Designing a minibinder against the ribonuclease VapC

How can a small helical protein cover exposed leucine, valine and methionine side chains while also satisfying the charges and backbone groups scattered among them? That is the problem posed by this site on ribonuclease VapC from Sphingomonas, where helices and loops form a mixed greasy and polar surface. All structures and outcomes here are computed, and none is measured.

Target sequence: MIYCDTSLLVALLVEEAHSVVADLWMRERSAGAVFASAWVGTEIAGALALKHRLGQLDDVAHAQATRAAVVLLNSLSSIPIETRHFVDAQRLVSSPPKGLRSGDALHLAIVVDHALGLATFDKQLANAARHNGVGVVDLLLA

Starting binder: MTLEEQAELQFSIHEKATAYVEWFRENFDLSNPDEDISLSEKASYRSGKLEALAIRFAYEELMKEIAQ

A model of the two together, with the target as the first chain:
Amino acid sequence: MIYCDTSLLVALLVEEAHSVVADLWMRERSAGAVFASAWVGTEIAGALALKHRLGQLDDVAHAQATRAAVVLLNSLSSIPIETRHFVDAQRLVSSPPKGLRSGDALHLAIVVDHALGLATFDKQLANAARHNGVGVVDLLLA
Amino acid sequence: MTLEEQAELQFSIHEKATAYVEWFRENFDLSNPDEDISLSEKASYRSGKLEALAIRFAYEELMKEIAQ
């Protein structure tokens, strides 16, 4: 039972350095064993908008990736976000290790609350997850 | 629908789901597209992979329901 953050899912949606790793990892996942949240959906939309603004996606590519994001998220199990997740995120972002961003603290709060593993390409989030006893998928072993 | 007809339908669905899941495992790990293609063609390539993944997950859920 593994939660995927935005960094992993964006690598599936647009061609990036980690896309091959993300593709291979997701190929080996069973249906119902991969989780995300509505927060991931918001962050994906922001990431695609930024890529579009920087010219990394033209208008057609942006629309295609946006539709693909809906397909991808609907194929995953979604965890509802509760007020307690925001409260826990405040604690996590205020605690060691340093460098955890507030948006990533929300991912971590959900993961801790649901006793999930974490798949991420974000080194700061992975480090904070390990510090909090979360099993982190070794995506970057290559 | 008779019990026999229902069983034949479930067997047929399971066979198609199994065939798709096997096809997916052999073909999902595809080469990257040519670097010379447009941004929209690259996005379409990624979208096709995600649609194949979504269909595979749907068939796996259906196989679980049939297998009891």
């Amino acid at each position: 039972m593994i939660y995927c953050d935005t960094s992993l899912l964006v690598a599936l949606l647009v061609e990036e350095a980690h896309s091959v790793v993300a593709d291979l990892w997701m190929r080996e996942r069973s249906a119902g064993a991969v989780f995300a949240s509505a927060w991931v959906g918001t962050e994906i939309a922001g990431a695609l908008a930024l890529k579009h603004r920087l010219g990394q996606l033209d208008d057609v590519a942006h629309a295609q990736a946006t539709r693909a994001a809906v397909v991808l998220l609907n194929s995953l199990s979604s965890i509802p976000i509760e007020t307690r997740h925001f409260v826990d995120a405040q604690r996590l972002v205020s605690s060691p290790p340093k460098g955890l961003r507030s948006g990533d603290a929300l991912h971590l709060a959900i993961v801790v609350d649901h006793a999930l593993g974490l798949a991420t390409f974000d080194k700061q989030l992975a480090n904070a997850a390990r510090h909090n006893g979360v099993g982190v998928v070794d995506l970057l072993l290559a | 629908m008779t019990l026999e007809e229902q069983a034949e339908l479930q067997f047929s669905i399971h066979e198609k789901a199994t065939a798709y899941v096997e096809w997916f495992r052999e073909n999902f790990d595809l080469s990257n597209p040519d670097e010379d293609i447009s941004l929209s063609e690259k996005a379409s390539y990624r979208s096709g992979k995600l649609e194949a993944l979504a269909i595979r997950f749907a068939y796996e859920e259906l196989m679980k329901e049939i297998a009891q």

The 68-residue binder lays its second helix across the site, with further contacts from its first helix and the connecting loop. Each step mutates the baseline, meaning the best design so far. Residues belong to the binder unless marked as the target's.

Step 1. Leu50Val/Lys64Arg alters the second helix, where Leu50 rests against target Leu12, Leu13 and Leu72, and Lys64 hydrogen-bonds to the backbone of target Ala31. Where does the variant stand in predicted binding? Result: Ahead of the baseline, which it replaces, so both mutations carry forward. Val50 trades target Leu13 for Ala68, Arg64 keeps the backbone bond, and Leu30 reaches target Arg27. The shorter valine may let the helix settle better, but neither mutation can be credited alone.

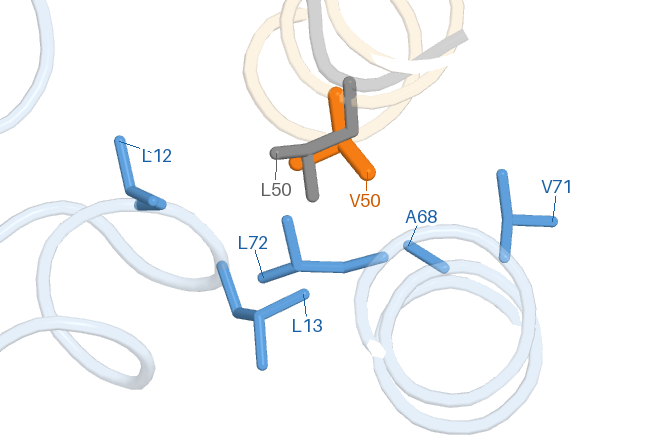
Leu50Val near target Leu12, Leu13, Ala68, Val71 and Leu72, with the old side chain gray, the new one orange and target residues blue. Only one of the repeated predictions is pictured each time, with dashes for its possible hydrogen bonds; the text goes by what most predictions agree on, which may be fewer bonds.

Step 2. Phe28Val changes a loop residue that lies against target Asp23 and Arg27. Is predicted binding better, worse or tied? Result: Far worse. Val28 makes no lasting target contact, the binder shifts, and Phe24, Arg25 and Leu30 lose contacts too. The large ring may support the loop and its placement in a way that valine cannot.

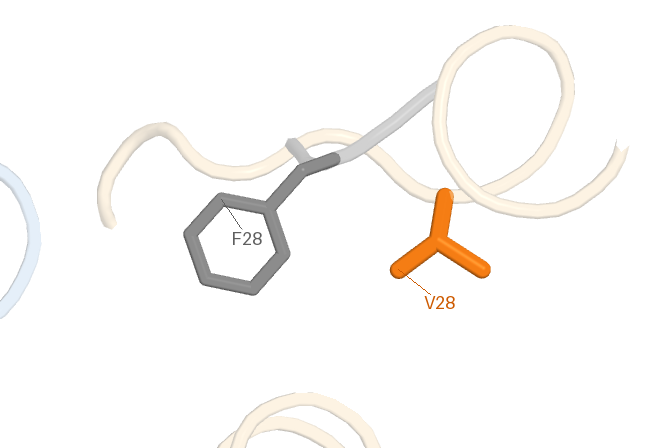
Phe28Val, with the old binder laid onto the new pose and no target residue close enough to draw.

Step 3. In Arg25Glu/Leu39Gln, the first-helix Arg25 starts with a salt bridge to target Glu28, and the second-helix Leu39 nestles against target Gln56, Leu57 and Asp58. What is the net effect on modelled binding? Result: A net loss. Glu25 finds no steady partner, and Phe24 and Phe28 let go, although Gln39 hydrogen-bonds to the backbone of target Gly55, Gln56 and Asp58. Charge reversal or reduced hydrophobic cover could outweigh those new bonds.

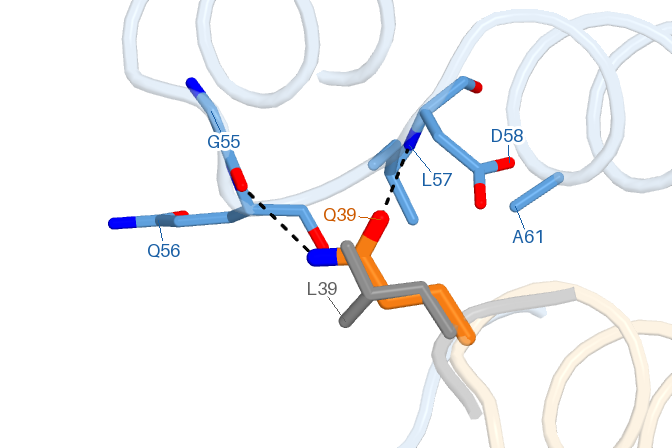
Leu39Gln beside target Gly55, Gln56, Leu57, Asp58 and Ala61.

Step 4. Arg46Thr/Leu53Arg changes the middle of the second helix. Arg46 hydrogen-bonds to the backbone of target Leu12, lies along target Leu12, Leu13 and Val14, and forms a salt bridge with target Asp23; Leu53 touches target Met26. How does the variant compare in predicted binding? Result: Far behind, with no reliable placement on the target. Threonine is probably too short for arginine's roles, and a charge beside methionine may add to the cost.

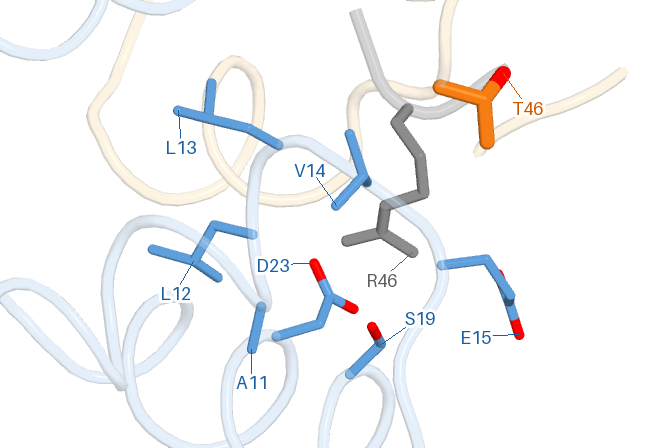
Arg46Thr with target Leu12, Leu13, Val14, Glu15 and Asp23.

Step 5. Phe24Leu/Leu39Phe replaces a first-helix ring that touches target Arg27, along with the leucine on target Gln56, Leu57 and Asp58. Better, worse or a tie in the prediction? Result: Far worse. Leu24 has no stable target contact, Phe39 misses target Leu57, and Arg25 and Phe28 disengage. Either swap may spoil the local fit, and new contacts elsewhere apparently do not compensate.

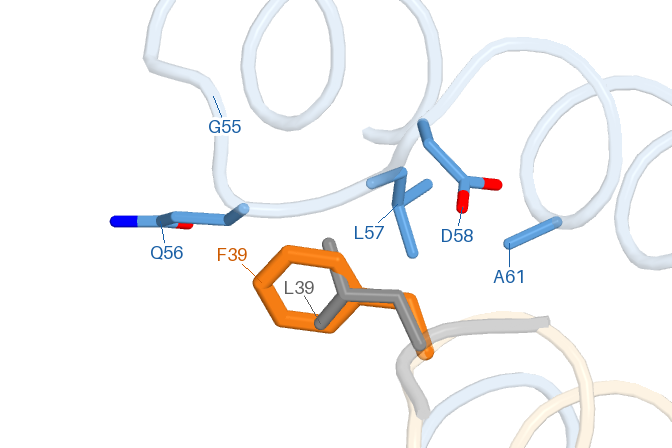
Leu39Phe beside target Gly55, Gln56, Leu57, Asp58 and Ala61.

Step 6. Ser40Tyr/Arg64Gln acts near both ends of the second helix, where Ser40 meets target Val60 and Arg64 bonds to the backbone of target Ala31. What is the expected net effect on binding? Result: A large loss, and the binder cannot be positioned with confidence. Tyrosine may be too bulky for the space, or glutamine a poor substitute for the long cation; this pair does not separate the two.

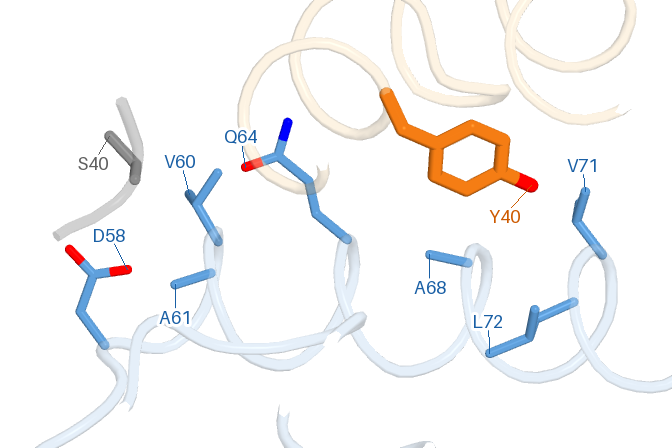
Ser40Tyr, laid onto the earlier design's pose, with target Asp58, Val60, Ala61 and Gln64.

Step 7. Leu53Ile rearranges the branching of the side chain that touches target Met26. Where does it stand in predicted binding? Result: About level, so the baseline stays. Ile53 keeps the methionine contact, while Arg25, Leu30 and Asn32 lose peripheral ones. A hydrophobic side chain of this size seems sufficient in either shape.

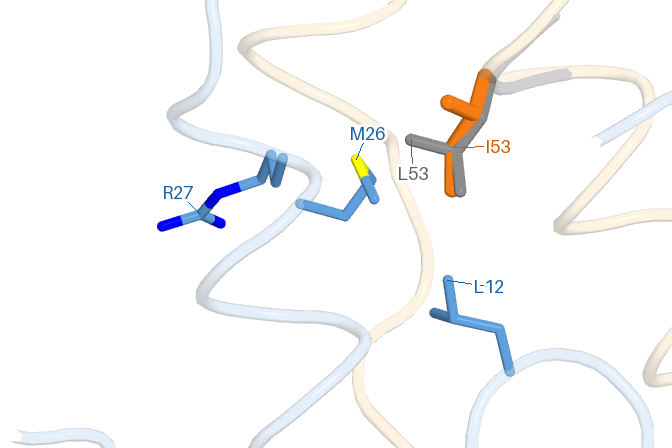
Leu53Ile near target Leu12, Met26 and Arg27.

Step 8. Ser44Thr adds a methyl group to a second-helix residue that only grazes target Gln64. Is modelled binding better, worse or tied? Result: Far worse. Thr44 gains a hydrogen bond to target Gln64, and Arg46 and Val50 gain contacts, while Phe24, Arg25 and Phe28 lose some. The contacts do not readily explain so large a drop.

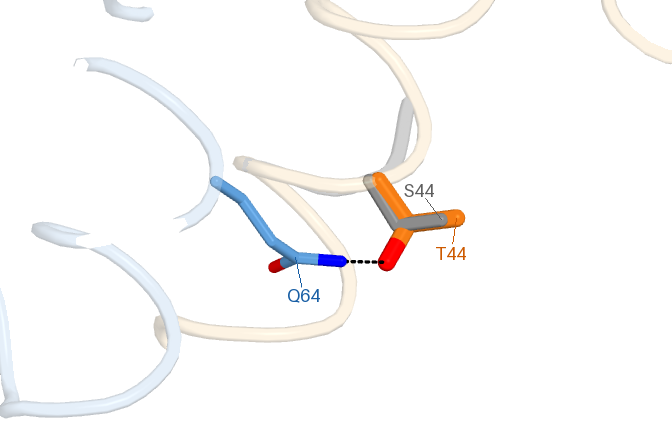
Ser44Thr beside target Gln64.

Step 9. Asp29Ser/Ser40Thr changes a loop residue that brushes target Asp23 and the serine against target Val60. What is the net effect on predicted binding? Result: Essentially none, and neither mutation is kept. Ser29 remains marginal, while Thr40 holds target Val60 and adds a hydrogen bond to target Asp58. Arg25, Asn32 and Pro33 lose contacts. Position 40 appears to have room for a small hydroxyl-bearing side chain.

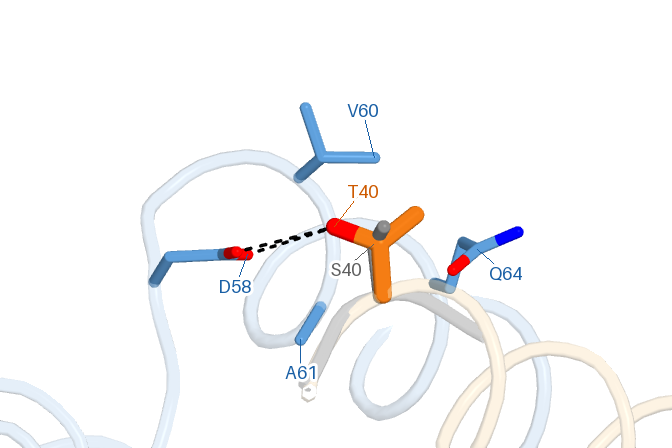
Ser40Thr with target Asp58, Val60, Ala61 and Gln64.

Step 10. Phe57Met replaces a second-helix ring that sits among target Met26, Arg29, Ser30 and Ala31. Where does the variant fall in predicted binding? Result: Far behind, with no trustworthy bound arrangement. Methionine is also hydrophobic, so the likely requirement is the broad, rigid face of a ring, which can cover several residues at once.

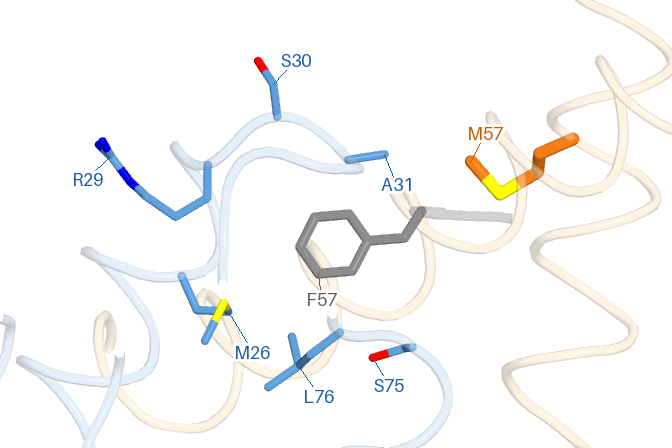
Phe57Met, laid onto the earlier design's pose, with target Met26, Arg29, Ser30, Ala31, Ser75 and Leu76.

Step 11. Arg64Glu reverses the charge of the residue that hydrogen-bonds to the backbone of target Ala31. Does the prediction come out better, worse or tied? Result: Worse. Glu64 has no lasting target contact, and Leu30, Asn32 and Lys42 lose contacts as well. Lysine and arginine can both donate a hydrogen bond to a backbone carbonyl, whereas glutamate cannot, which plausibly accounts for the decline.

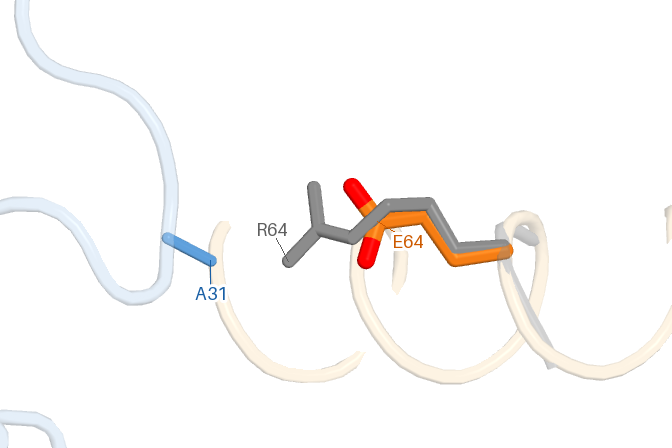
Arg64Glu beside target Ala31.

Step 12. Leu39Phe/Arg46Trp puts aromatic rings in place of the leucine on target Gln56, Leu57 and Asp58 and the arginine linking target Leu12 and Asp23. What is the net effect on computed binding? Result: A large loss. Phe39 keeps leucine's partners, and Trp46 lies against target Leu13, Val14, Glu15 and Ser19, but the backbone bond and salt bridge disappear. Bulk probably cannot replace those polar links, though Phe39 may share the blame.

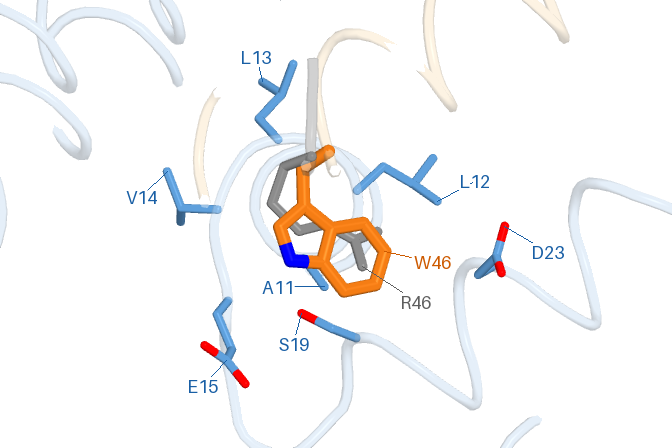
Arg46Trp with target Leu12, Leu13, Val14, Glu15, Ser19 and Asp23.

Step 13. Arg46Ile changes only that arginine, which lies along target Leu12 to Val14 and bonds to target Leu12 and Asp23. Where does this variant stand in predicted binding? Result: Far behind. Ile46 still touches target Leu13 and Val14 but makes neither polar link. With the position now isolated, the inference is firmer: it needs arginine's charged, hydrogen-bonding tip as well as its greasy stem.

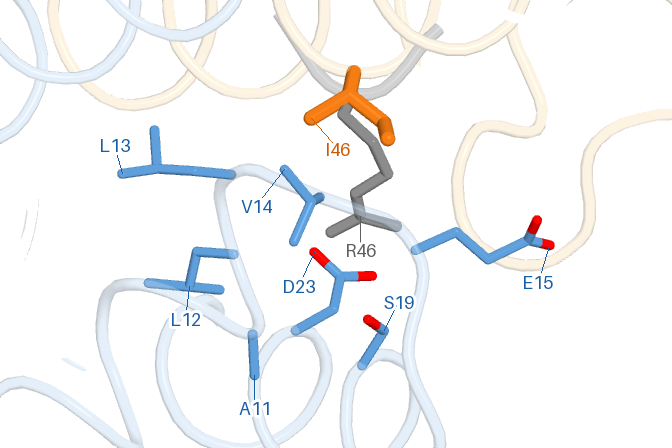
Arg46Ile with target Leu12, Leu13, Val14, Glu15 and Asp23.

Step 14. Ala43Val/Lys49Arg alters the second helix where Ala43 fits against target Ala61 and Gln64, and Lys49 pairs with target Asp23. Better, worse or a tie for expected binding? Result: Worse. Val43 adds target Ala65 and Arg49 keeps the salt bridge, but Leu30 loses target Asp23, Leu24 and Arg27. Valine may crowd a close approach between helices, although arginine's larger tip could also be responsible.

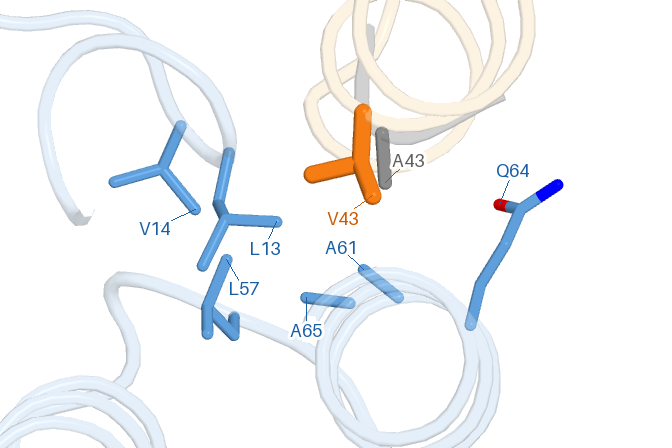
Ala43Val near target Leu13, Val14, Leu57, Ala61, Gln64 and Ala65.

Step 15. Glu60Phe replaces a second-helix residue that touches target Ala31 and hydrogen-bonds to its backbone. What is the net effect on predicted binding? Result: A large loss, leaving the binder's position uncertain. Glutamate can accept a hydrogen bond from a backbone amide. Phenylalanine cannot, and its ring may also obstruct this target loop.

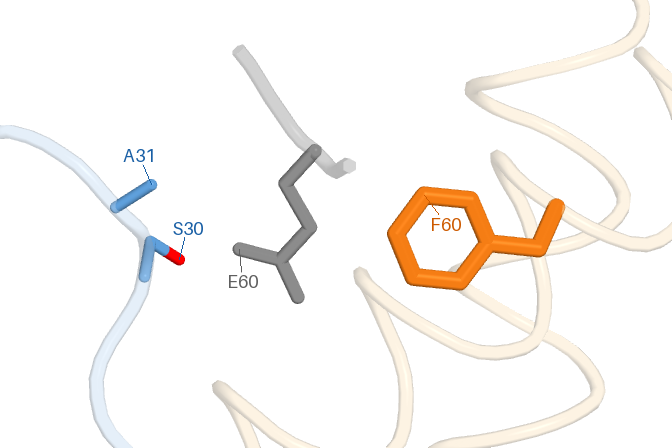
Glu60Phe, laid onto the earlier design's pose, with target Ser30 and Ala31.

Step 16. Ile55Gly removes a second-helix side chain that has no steady contact with the target. Where does the variant stand in predicted binding? Result: Far ahead, and it becomes the baseline. Gly55 makes no lasting contact either, but Arg46 gains a salt bridge to target Glu15 and Val50 reaches target Val71, while Phe24, Arg25 and Phe28 lose contacts. The same exchange accompanies the large loss in step 8, so it does not explain the gain. Glycine usually destabilizes helices; here, removing bulk may let the binder's helices settle differently.

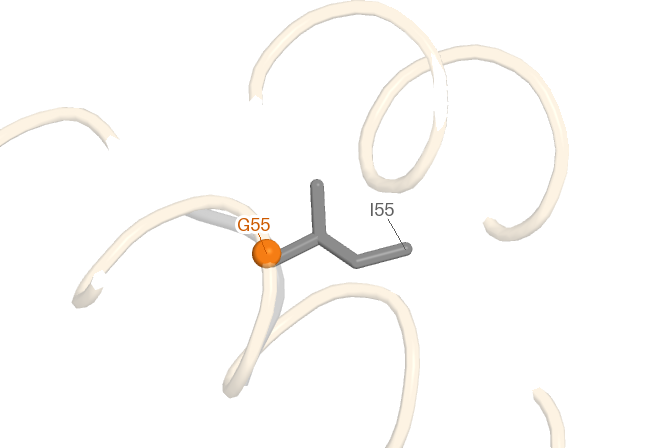
Ile55Gly, with no target residue close enough to draw.

Step 17. Ser47Leu enlarges a second-helix residue that just skims target Ala68. Is predicted binding better, worse or tied? Result: Roughly a tie, so Ser47 stays. Leu47 leans on target Arg67 and Ala68, while Arg46 loses a hydrogen bond to the backbone of target Ala11. The added packing and the lost bond may offset each other.

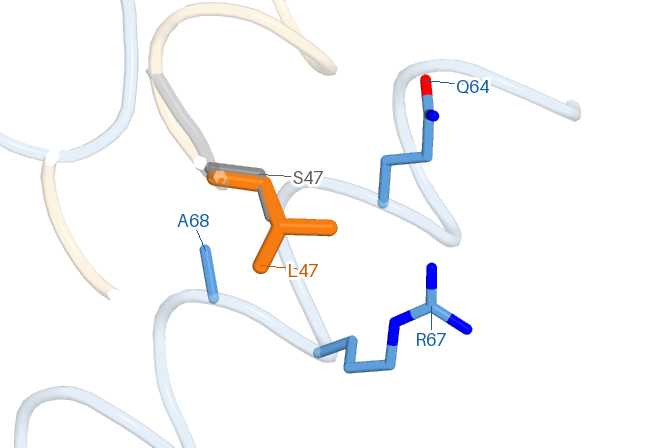
Ser47Leu with target Gln64, Arg67 and Ala68.

The best design overall is Leu50Val/Ile55Gly/Lys64Arg. It is predicted to bind far better than the starting binder, through a confidently modelled interface carried by the second helix.

Final binder: MTLEEQAELQFSIHEKATAYVEWFRENFDLSNPDEDISLSEKASYRSGKVEALAGRFAYEELMREIAQ

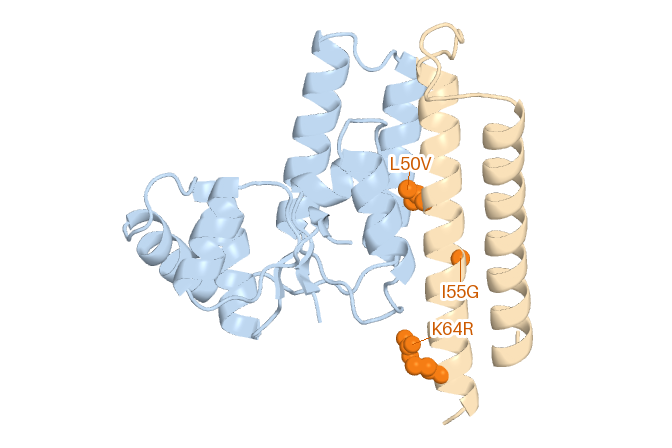
The whole final complex, with the target pale blue, the binder pale orange and side chains that differ from the start as orange spheres.

What does this target want? The predictions favor a helix with nonpolar side chains along the site and polar ones placed to meet its backbone and acids. Arg46 is central, bonding to the backbone of target Ala11 and Leu12 and pairing with target Glu15 and Asp23, with Lys49 also engaging that aspartate. Phe57 supplies a ring between target Met26, Ala31 and Leu76. Around the target's Ala31 loop, Arg56, Glu60 and Arg64 supply backbone hydrogen bonds.

The favored packing uses modest side chains: Val50 against target Ala68, Val71 and Leu72, and leucine or isoleucine at 53 against target Met26. Leu39, a small residue at 40 and Ala43 cover the target's stretch from Gln56 to Gln64, though these preferences rest on paired mutations. Away from the interface, glycine is favored over isoleucine at 55.

The predictions argue against trading Arg46 or Glu60 for a hydrophobic residue, giving up the ring at 57, or placing an acid at 64. Valine at 28 and threonine at 44 also fare poorly in the earlier baseline. An extra contact alone is no evidence of improvement, since several variants gain one and still fall behind.